# Fitting a minibinder to a phosphopantetheine-binding protein

A surface that mixes exposed hydrocarbon with acidic groups poses a double problem: a partner must cover the nonpolar atoms without leaving the polar ones deprived of water or hydrogen bonds. The target here, a phosphopantetheine-binding protein from Rhodobacterales, presented such a surface to a 77-residue minibinder with an N-terminal loop and two helices. All structures and binding outcomes were computed rather than measured.

Target sequence: MTNTEYRALFLEELTRIAPDIEADTVADDEHIQDDLGLDSMDVLNLVTALHTRLGFDIPEGDYPRIETPAKAAAYLAERAAASEGA

Starting binder: NSNSKKRRRGKEYASPEEEVLDHIAEIQELLIQIGEELIEAVRSGASEEAITDLANLYERTAKFLEEQIEELIRLLQ

Modelled complex:
Amino acid sequence: MTNTEYRALFLEELTRIAPDIEADTVADDEHIQDDLGLDSMDVLNLVTALHTRLGFDIPEGDYPRIETPAKAAAYLAERAAASEGA
Amino acid sequence: NSNSKKRRRGKEYASPEEEVLDHIAEIQELLIQIGEELIEAVRSGASEEAITDLANLYERTAKFLEEQIEELIRLLQ
Repeated sequence: MTNTEYRALFLEELTRIAPDIEADTVADDEHIQDDLGLDSMDVLNLVTALHTRLGFDIPEGDYPRIETPAKAAAYLAERAAASEGA
Repeated sequence: NSNSKKRRRGKEYASPEEEVLDHIAEIQELLIQIGEELIEAVRSGASEEAITDLANLYERTAKFLEEQIEELIRLLQ
């Protein structure tokens, strides 16, 4: 899966948590909490959904790495490669 | 030209206590979901890593529930 595909997956789960957000309107540097208004509960929901879909944990120390679509795409690609034994 | 006007689904709470109560209910639903995934992972013979990851997610979610309960108690004083 490419970074672009991870970005799309991230935005799909984000908009499921926050249906008032349209994926195609979210800028790559838009912060999910500061700019899009997600609270700690929303972040937990998002992390849980990503874990279910991707099969790996996103530890709390890594939450800053999923705070924008661009960061999340890179992070998820890195984590997926690591969990596949790369 | 502020981007800060993004709105969540218009959720408004009568009080901070009601917001925390809603969060507690939602976290309880997440714990049920994660627990079911953990049970299924064990029963289906998933890897130790997959099971540990789910257990860590469960524990982190349970810690967040505890924090919300503490916040509720603080608000009710």

Each round introduced substitutions into the template, meaning the best binder so far.

## Round 1: K6R

Binder K6, in the loop, had no persistent target contact. K6R was predicted to leave the binder about as potent as the template. Arginine found no lasting partner either, and the substitution was not kept.

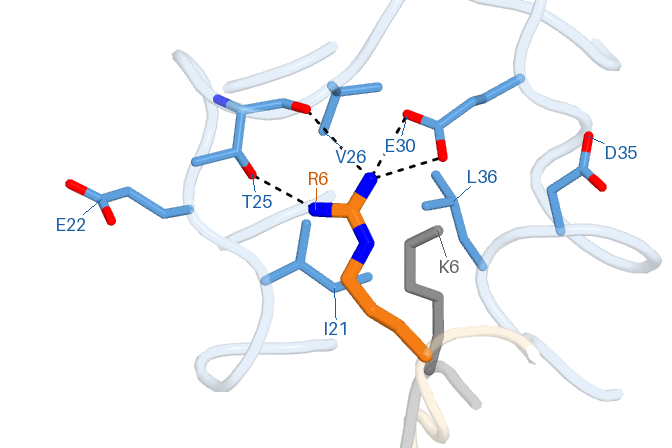
K6R near target I21, T25 and E30, with the old side chain gray, the new one orange and target residues blue. Here and below, any dashes link polar atoms that lie close in one sampled model; the description keeps to bonds found in a majority of the models.

## Round 2: E26M and L30S

In helix 1, binder E26 lay against target M41 and hydrogen-bonded to target N45, while binder L30 contacted target L44, N45 and T48. Introduced together, E26M and L30S impaired predicted binding and were discarded. No reliable complex emerged, so either the loss of leucine's bulk or of glutamate's polar tip could have been responsible.

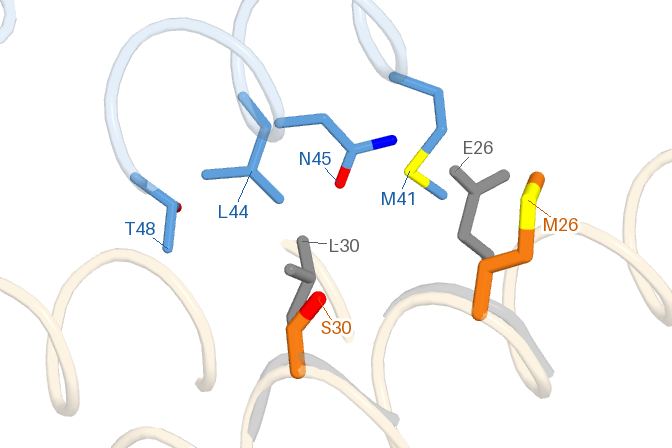
E26M and L30S beside target M41, L44, N45 and T48.

## Round 3: R8K

Binder R8, in the loop, touched target A18 and G37, hydrogen-bonded through its backbone to target D20 and formed a salt bridge with target D42. With R8K, predicted affinity was neither raised nor lowered, and the template stood. Lysine only grazed target D20, and binder R60 stopped packing against target E60, suggesting that the lost contacts contributed little.

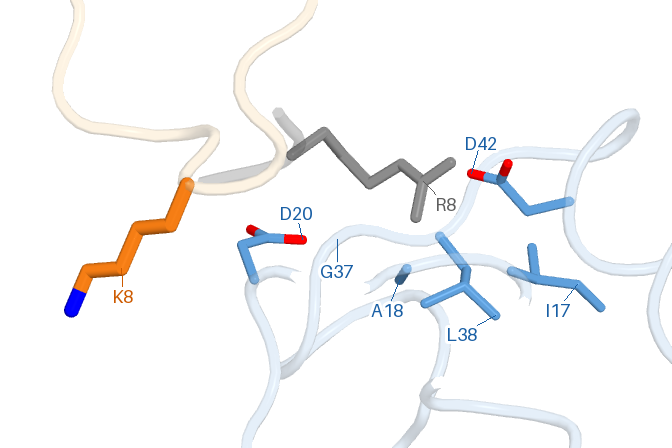
R8K near target A18, D20, G37 and D42.

## Round 4: R7K and R60E

Binder R7, in the loop, brushed target D20. Binder R60, in helix 2, formed a salt bridge with target D57, hydrogen-bonded to the target's Y63 and I58 backbone, and rested against target E60. The variant was predicted to bind worse and was dropped.

The lysine grazed target L36. The glutamate hydrogen-bonded to the backbone of target E60 but placed its negative charge beside target D57. Exchanging attraction for repulsion was the likelier cause of the loss.

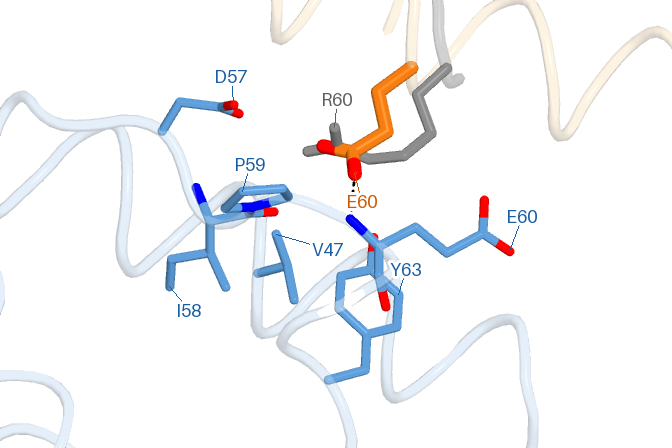
R60E among target D57, I58, E60 and Y63.

## Round 5: D53H and N56R

In helix 2, binder D53 lay against target D57 and hydrogen-bonded to its backbone, while binder N56 just reached the same residue. The pair D53H and N56R underperformed the template in the prediction and was set aside. Without a dependable structure the cause remained unclear, but adding positive charge near an acid was evidently not sufficient.

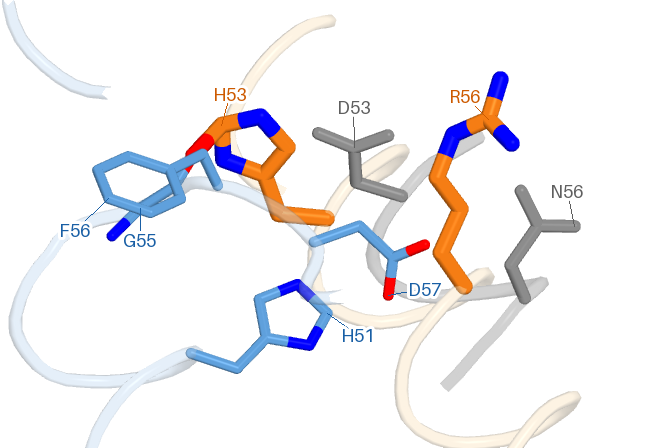
D53H and N56R near target H51 and D57.

## Round 6: E37P and L57Y

Binder E37, in helix 1, touched and hydrogen-bonded to target T52. Binder L57, in helix 2, covered target T48 and H51. E37P with L57Y yielded a binder expected to grip far less firmly, and neither was kept. Its placement was uncertain. Proline, lacking a backbone NH, may have disrupted the helix, and tyrosine may have crowded the interface.

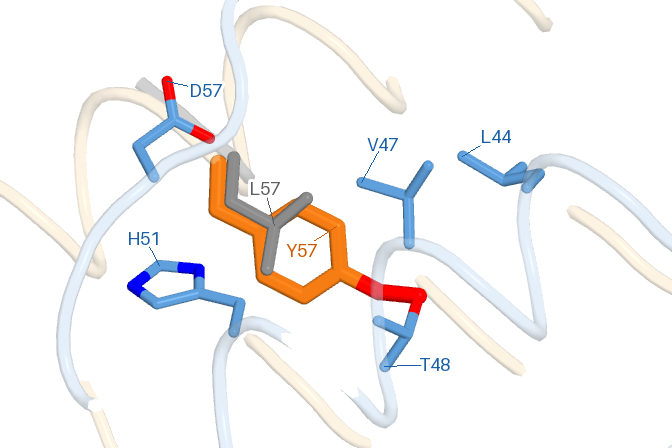
L57Y beside target L44, T48 and H51.

## Round 7: R60T and F64V

Binder R60 paired with target D57, and binder F64, one turn along helix 2, spanned target S40, M41 and L44. R60T and F64V were predicted to render the binder far less potent and were rejected. No trustworthy arrangement was found. Both replacements were short and beta-branched, so they probably sacrificed reach and perhaps helix stability.

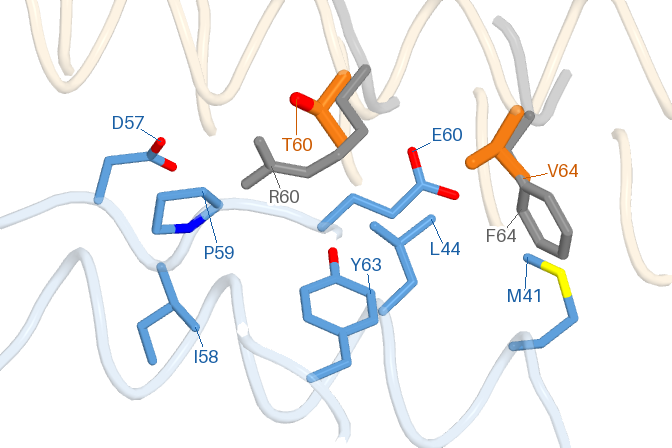
R60T and F64V facing target M41, L44, D57 and Y63.

## Round 8: R8T and L30Q

Binder R8 paired with target D42, and binder L30 sat against target L44, N45 and T48. When introduced into the template, R8T and L30Q impaired modelled binding and were not retained. New contacts could not be assigned. Since position 8 had tolerated losing its contacts, suspicion fell on the polar amide replacing leucine.

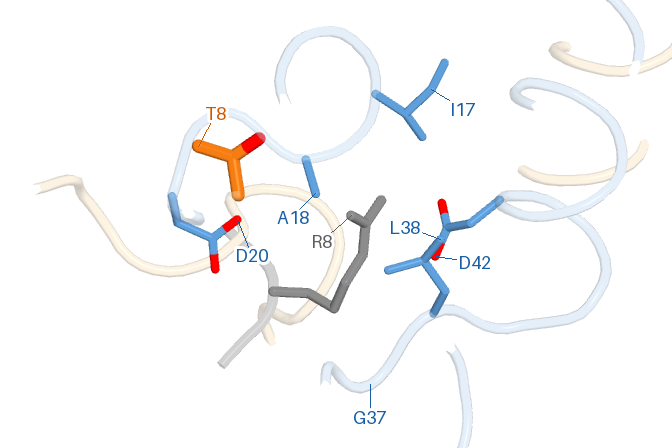
R8T near target A18, D20 and D42, with the variant laid onto the earlier design's pose.

## Round 9: E26D and L30K

Binder E26 contacted target M41 and N45, one turn from binder L30 on target L44, N45 and T48. With E26D and L30K, computed affinity was lowered, so the template stayed. The geometry was unresolved. Aspartate may have been too short, and burying lysine's charge would have been costly. Every polar replacement of L30 had accompanied a loss, although none was tested alone.

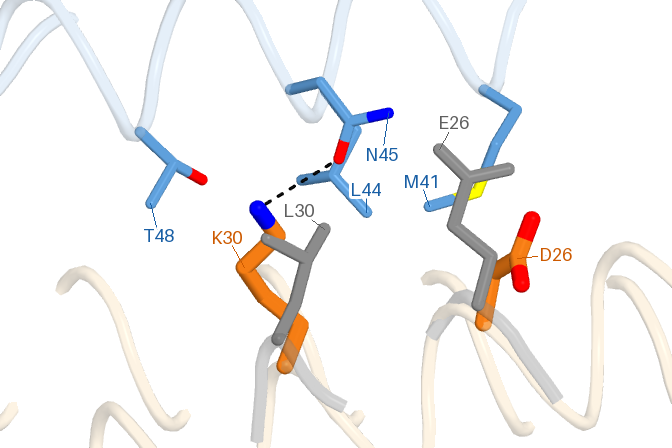
E26D and L30K beside target M41, L44, N45 and T48.

## Round 10: K6Y

Binder K6 had no regular partner on the target. The K6Y variant was predicted to bind about as well as the template and was not adopted. The aromatic ring found nowhere to settle, and binder R8 lost contact with target G37 at no apparent cost.

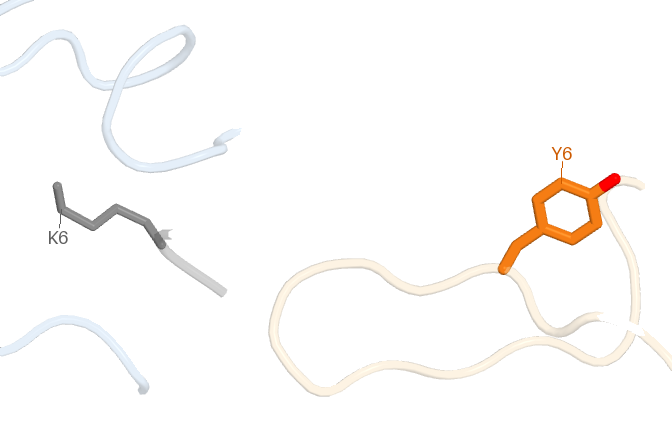
K6Y, with the old binder laid onto the new pose and no target residue close enough to draw.

## Round 11: R8P

Binder R8 reached target A18, D20, G37 and D42. R8P matched the template in predicted binding, and arginine stayed. Proline touched only target G37, again suggesting that the salt bridge to target D42 was dispensable.

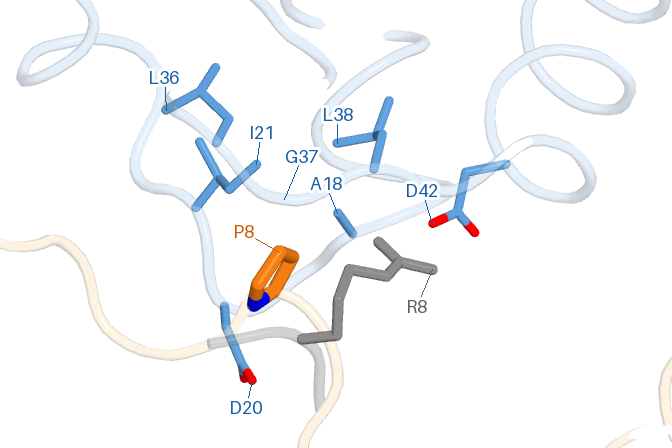
R8P near target D20, G37 and D42.

## Round 12: K6M

Binder K6 lay outside the stable interface. K6M yielded a binder expected to grip about as firmly, leaving the template unchanged. Like arginine and tyrosine, methionine made no sustained contact, which probably explained the position's indifference to chemistry.

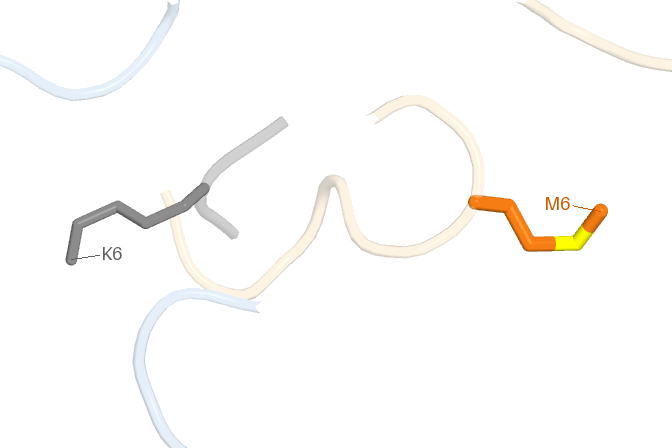
K6M, with the old binder superposed on the new pose and no target residue nearby.

## Round 13: S2N

Binder S2, near the N terminus, made no lasting target contact. S2N was predicted to leave potency about equal and was not carried forward. Asparagine also remained unengaged, and the loss of contact between binder R8 and target G37 again seemed unimportant.

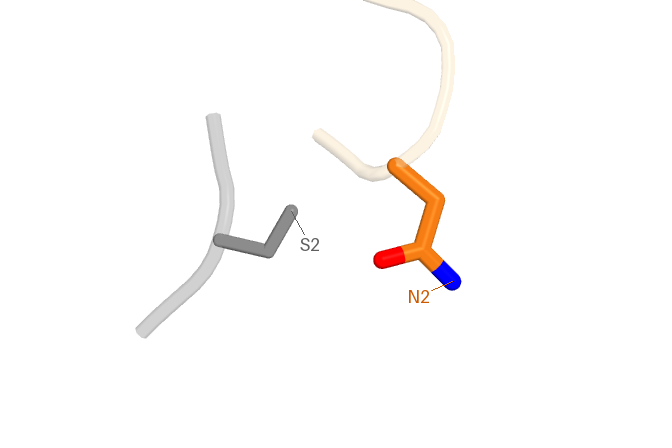
S2N, with the old binder overlaid on the new pose and no target residue within drawing range.

## Round 14: R8H and R60E

Binder R8 and R60 formed salt bridges with target D42 and D57, respectively. Introducing R8H and R60E impaired predicted binding, and both were discarded. The complex could not be modelled with confidence, but the recurrence of a loss with R60E pointed toward repulsion from target D57.

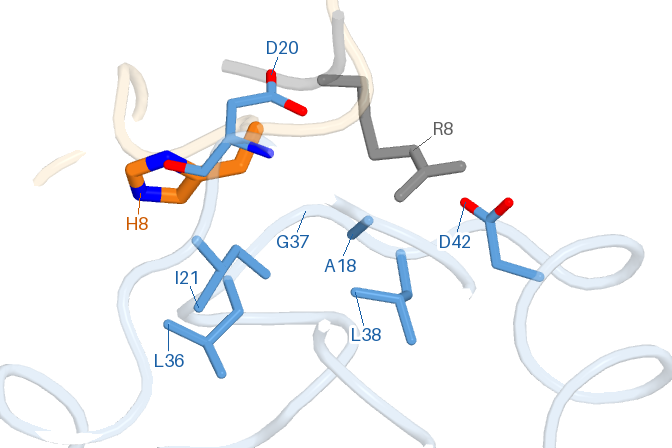
R8H near target A18, D20, G37 and D42.

## Round 15: R8W and I27W

Binder R8 lay against target A18 and G37, and binder I27, in helix 1, against target M41. The two tryptophans fell far below the template in the prediction and were rejected. No credible binding geometry remained. Given the loop's earlier tolerance, crowding of target M41 by the large ring at position 27 seemed the more plausible cause.

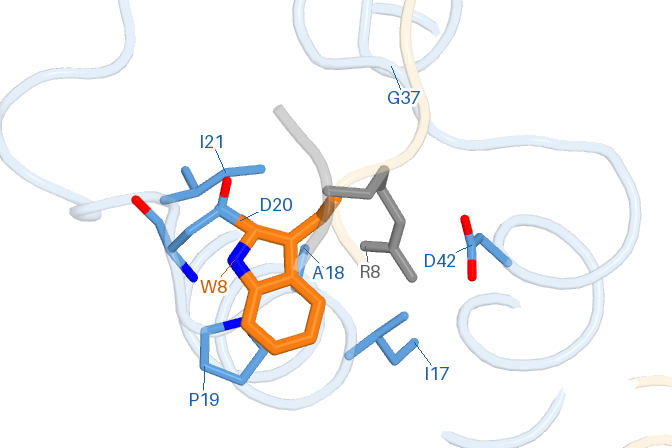
R8W near target A18, D20, G37 and D42.

## Round 16: R7M and D53S

Binder R7 skimmed target D20, and binder D53 hydrogen-bonded to the backbone of target D57. The variant was predicted to bind about the same, so the template was retained. Methionine had no stable partner, while serine kept the backbone bond and added one to target H51. A small polar group appeared sufficient at position 53.

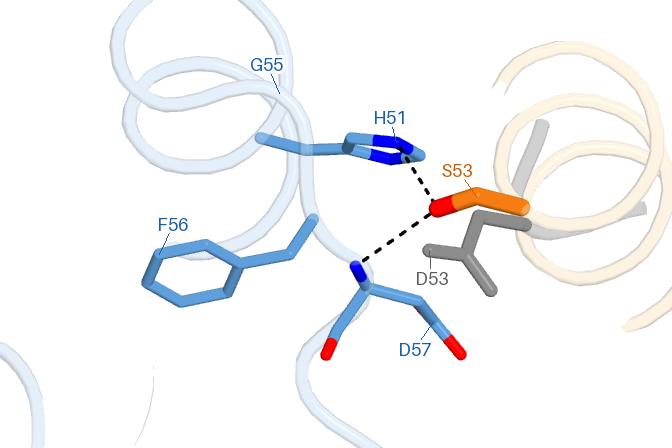
D53S beside target H51 and D57.

## Round 17: E26Q

Binder E26 rested on target M41 and hydrogen-bonded to target N45. E26Q outperformed the template in predicted binding and was carried forward.

Glutamine preserved both contacts. Elsewhere, binder R7 gained hydrogen bonds to target T25, including its backbone, and a salt bridge to target E30. A neutral amide is cheaper to remove from water than a carboxylate and avoids repulsion from an acidic target, which may have explained the gain, although the loop contacts could also have helped.

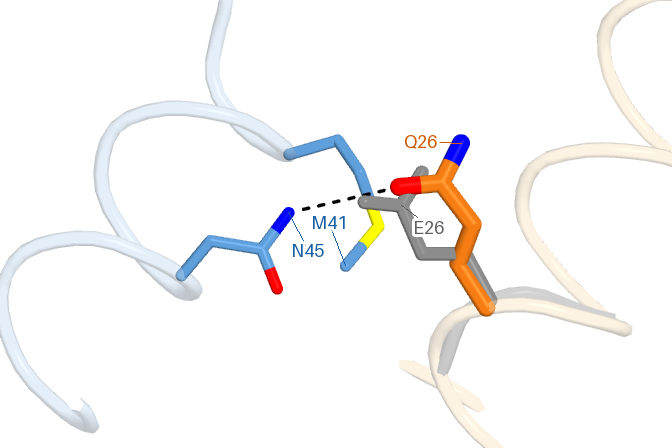
E26Q beside target M41 and N45.

## Round 18: L54T and T61I

In helix 2 of the new template, binder L54 lay against target H51, and binder T61 only grazed target L44. L54T with T61I yielded a binder expected to grip more firmly, and both joined the template.

Threonine maintained the contact with target H51, while isoleucine packed against target L44. Binder E37 gained a hydrogen bond to target H51, and binder R60 gained contact with target P59 but lost its bond to target Y63. Binder R7 lost its bond to the target T25 backbone. Matching polar with polar and nonpolar with nonpolar plausibly helped, though neither substitution was isolated.

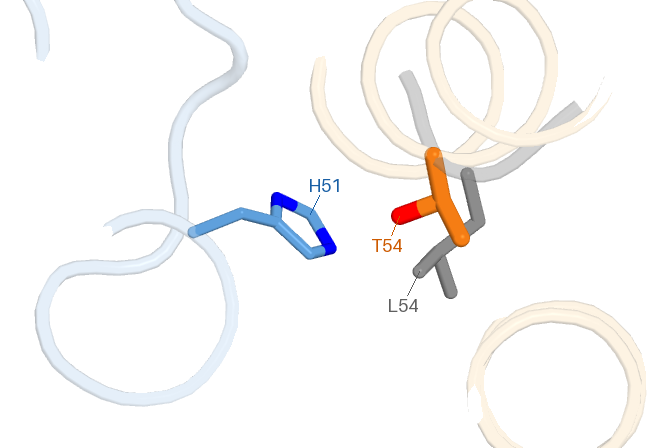
L54T beside target H51.

## Round 19: R9Y and I27A

Binder R9, in the loop, scarcely reached target D20, and binder I27 pressed against target M41. R9Y and I27A were predicted to render the binder more potent than the template, and both were kept.

Tyrosine lay against target A18 and I21, hydrogen-bonded to the target I17 backbone and formed a backbone-to-backbone bond with target L36. Binder R8 left target G37 for target T25, E30 and L36. Alanine only brushed target M41. Anchoring of the loop was a plausible explanation, but extra room at position 27 could also have contributed.

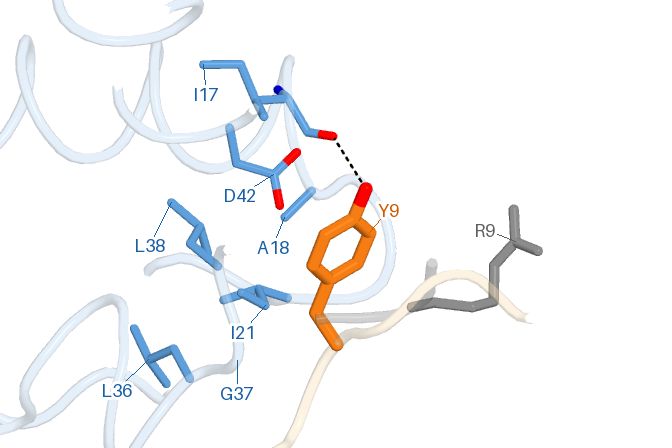
R9Y among target I17, A18, I21 and L36.

## The design with R9Y, E26Q, I27A, L54T and T61I

This last template was the best overall. It ranked far above the start in predicted binding, with a confidently modelled interface.

Final binder: NSNSKKRRYGKEYASPEEEVLDHIAQAQELLIQIGEELIEAVRSGASEEAITDTANLYERIAKFLEEQIEELIRLLQ

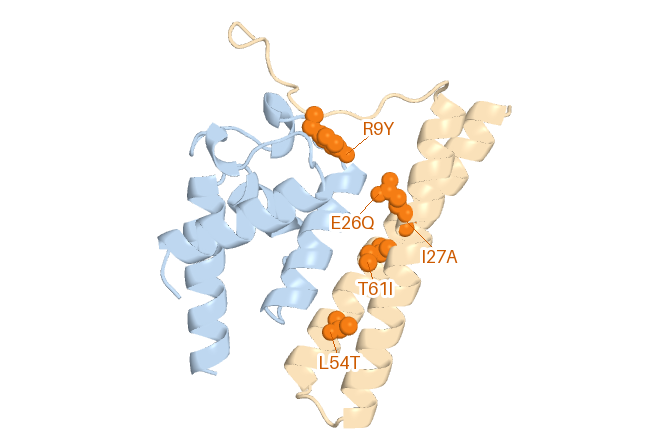
The final complex, with the target pale blue, the binder pale orange and side chains that differ from the start as orange spheres.

## What the predictions favored

The predictions favored a hydrophobic center, with binder L30, L57, I61 and F64 covering target M41, L44 and T48. Around it, they favored a neutral amide at binder position 26 facing target N45, polar side chains at binder positions 37 and 54 near target H51, and arginine at binder position 60 opposite target D57. An aromatic at binder position 9 was favored together with a small residue at 27, whereas binder positions 2 and 6 mattered little.

The changes to avoid, inferred from paired substitutions, were polar residues at binder position 30, an acid at 60, shortened side chains at 60 and 64, bulky rings at 27 or 57, and proline within helix 1.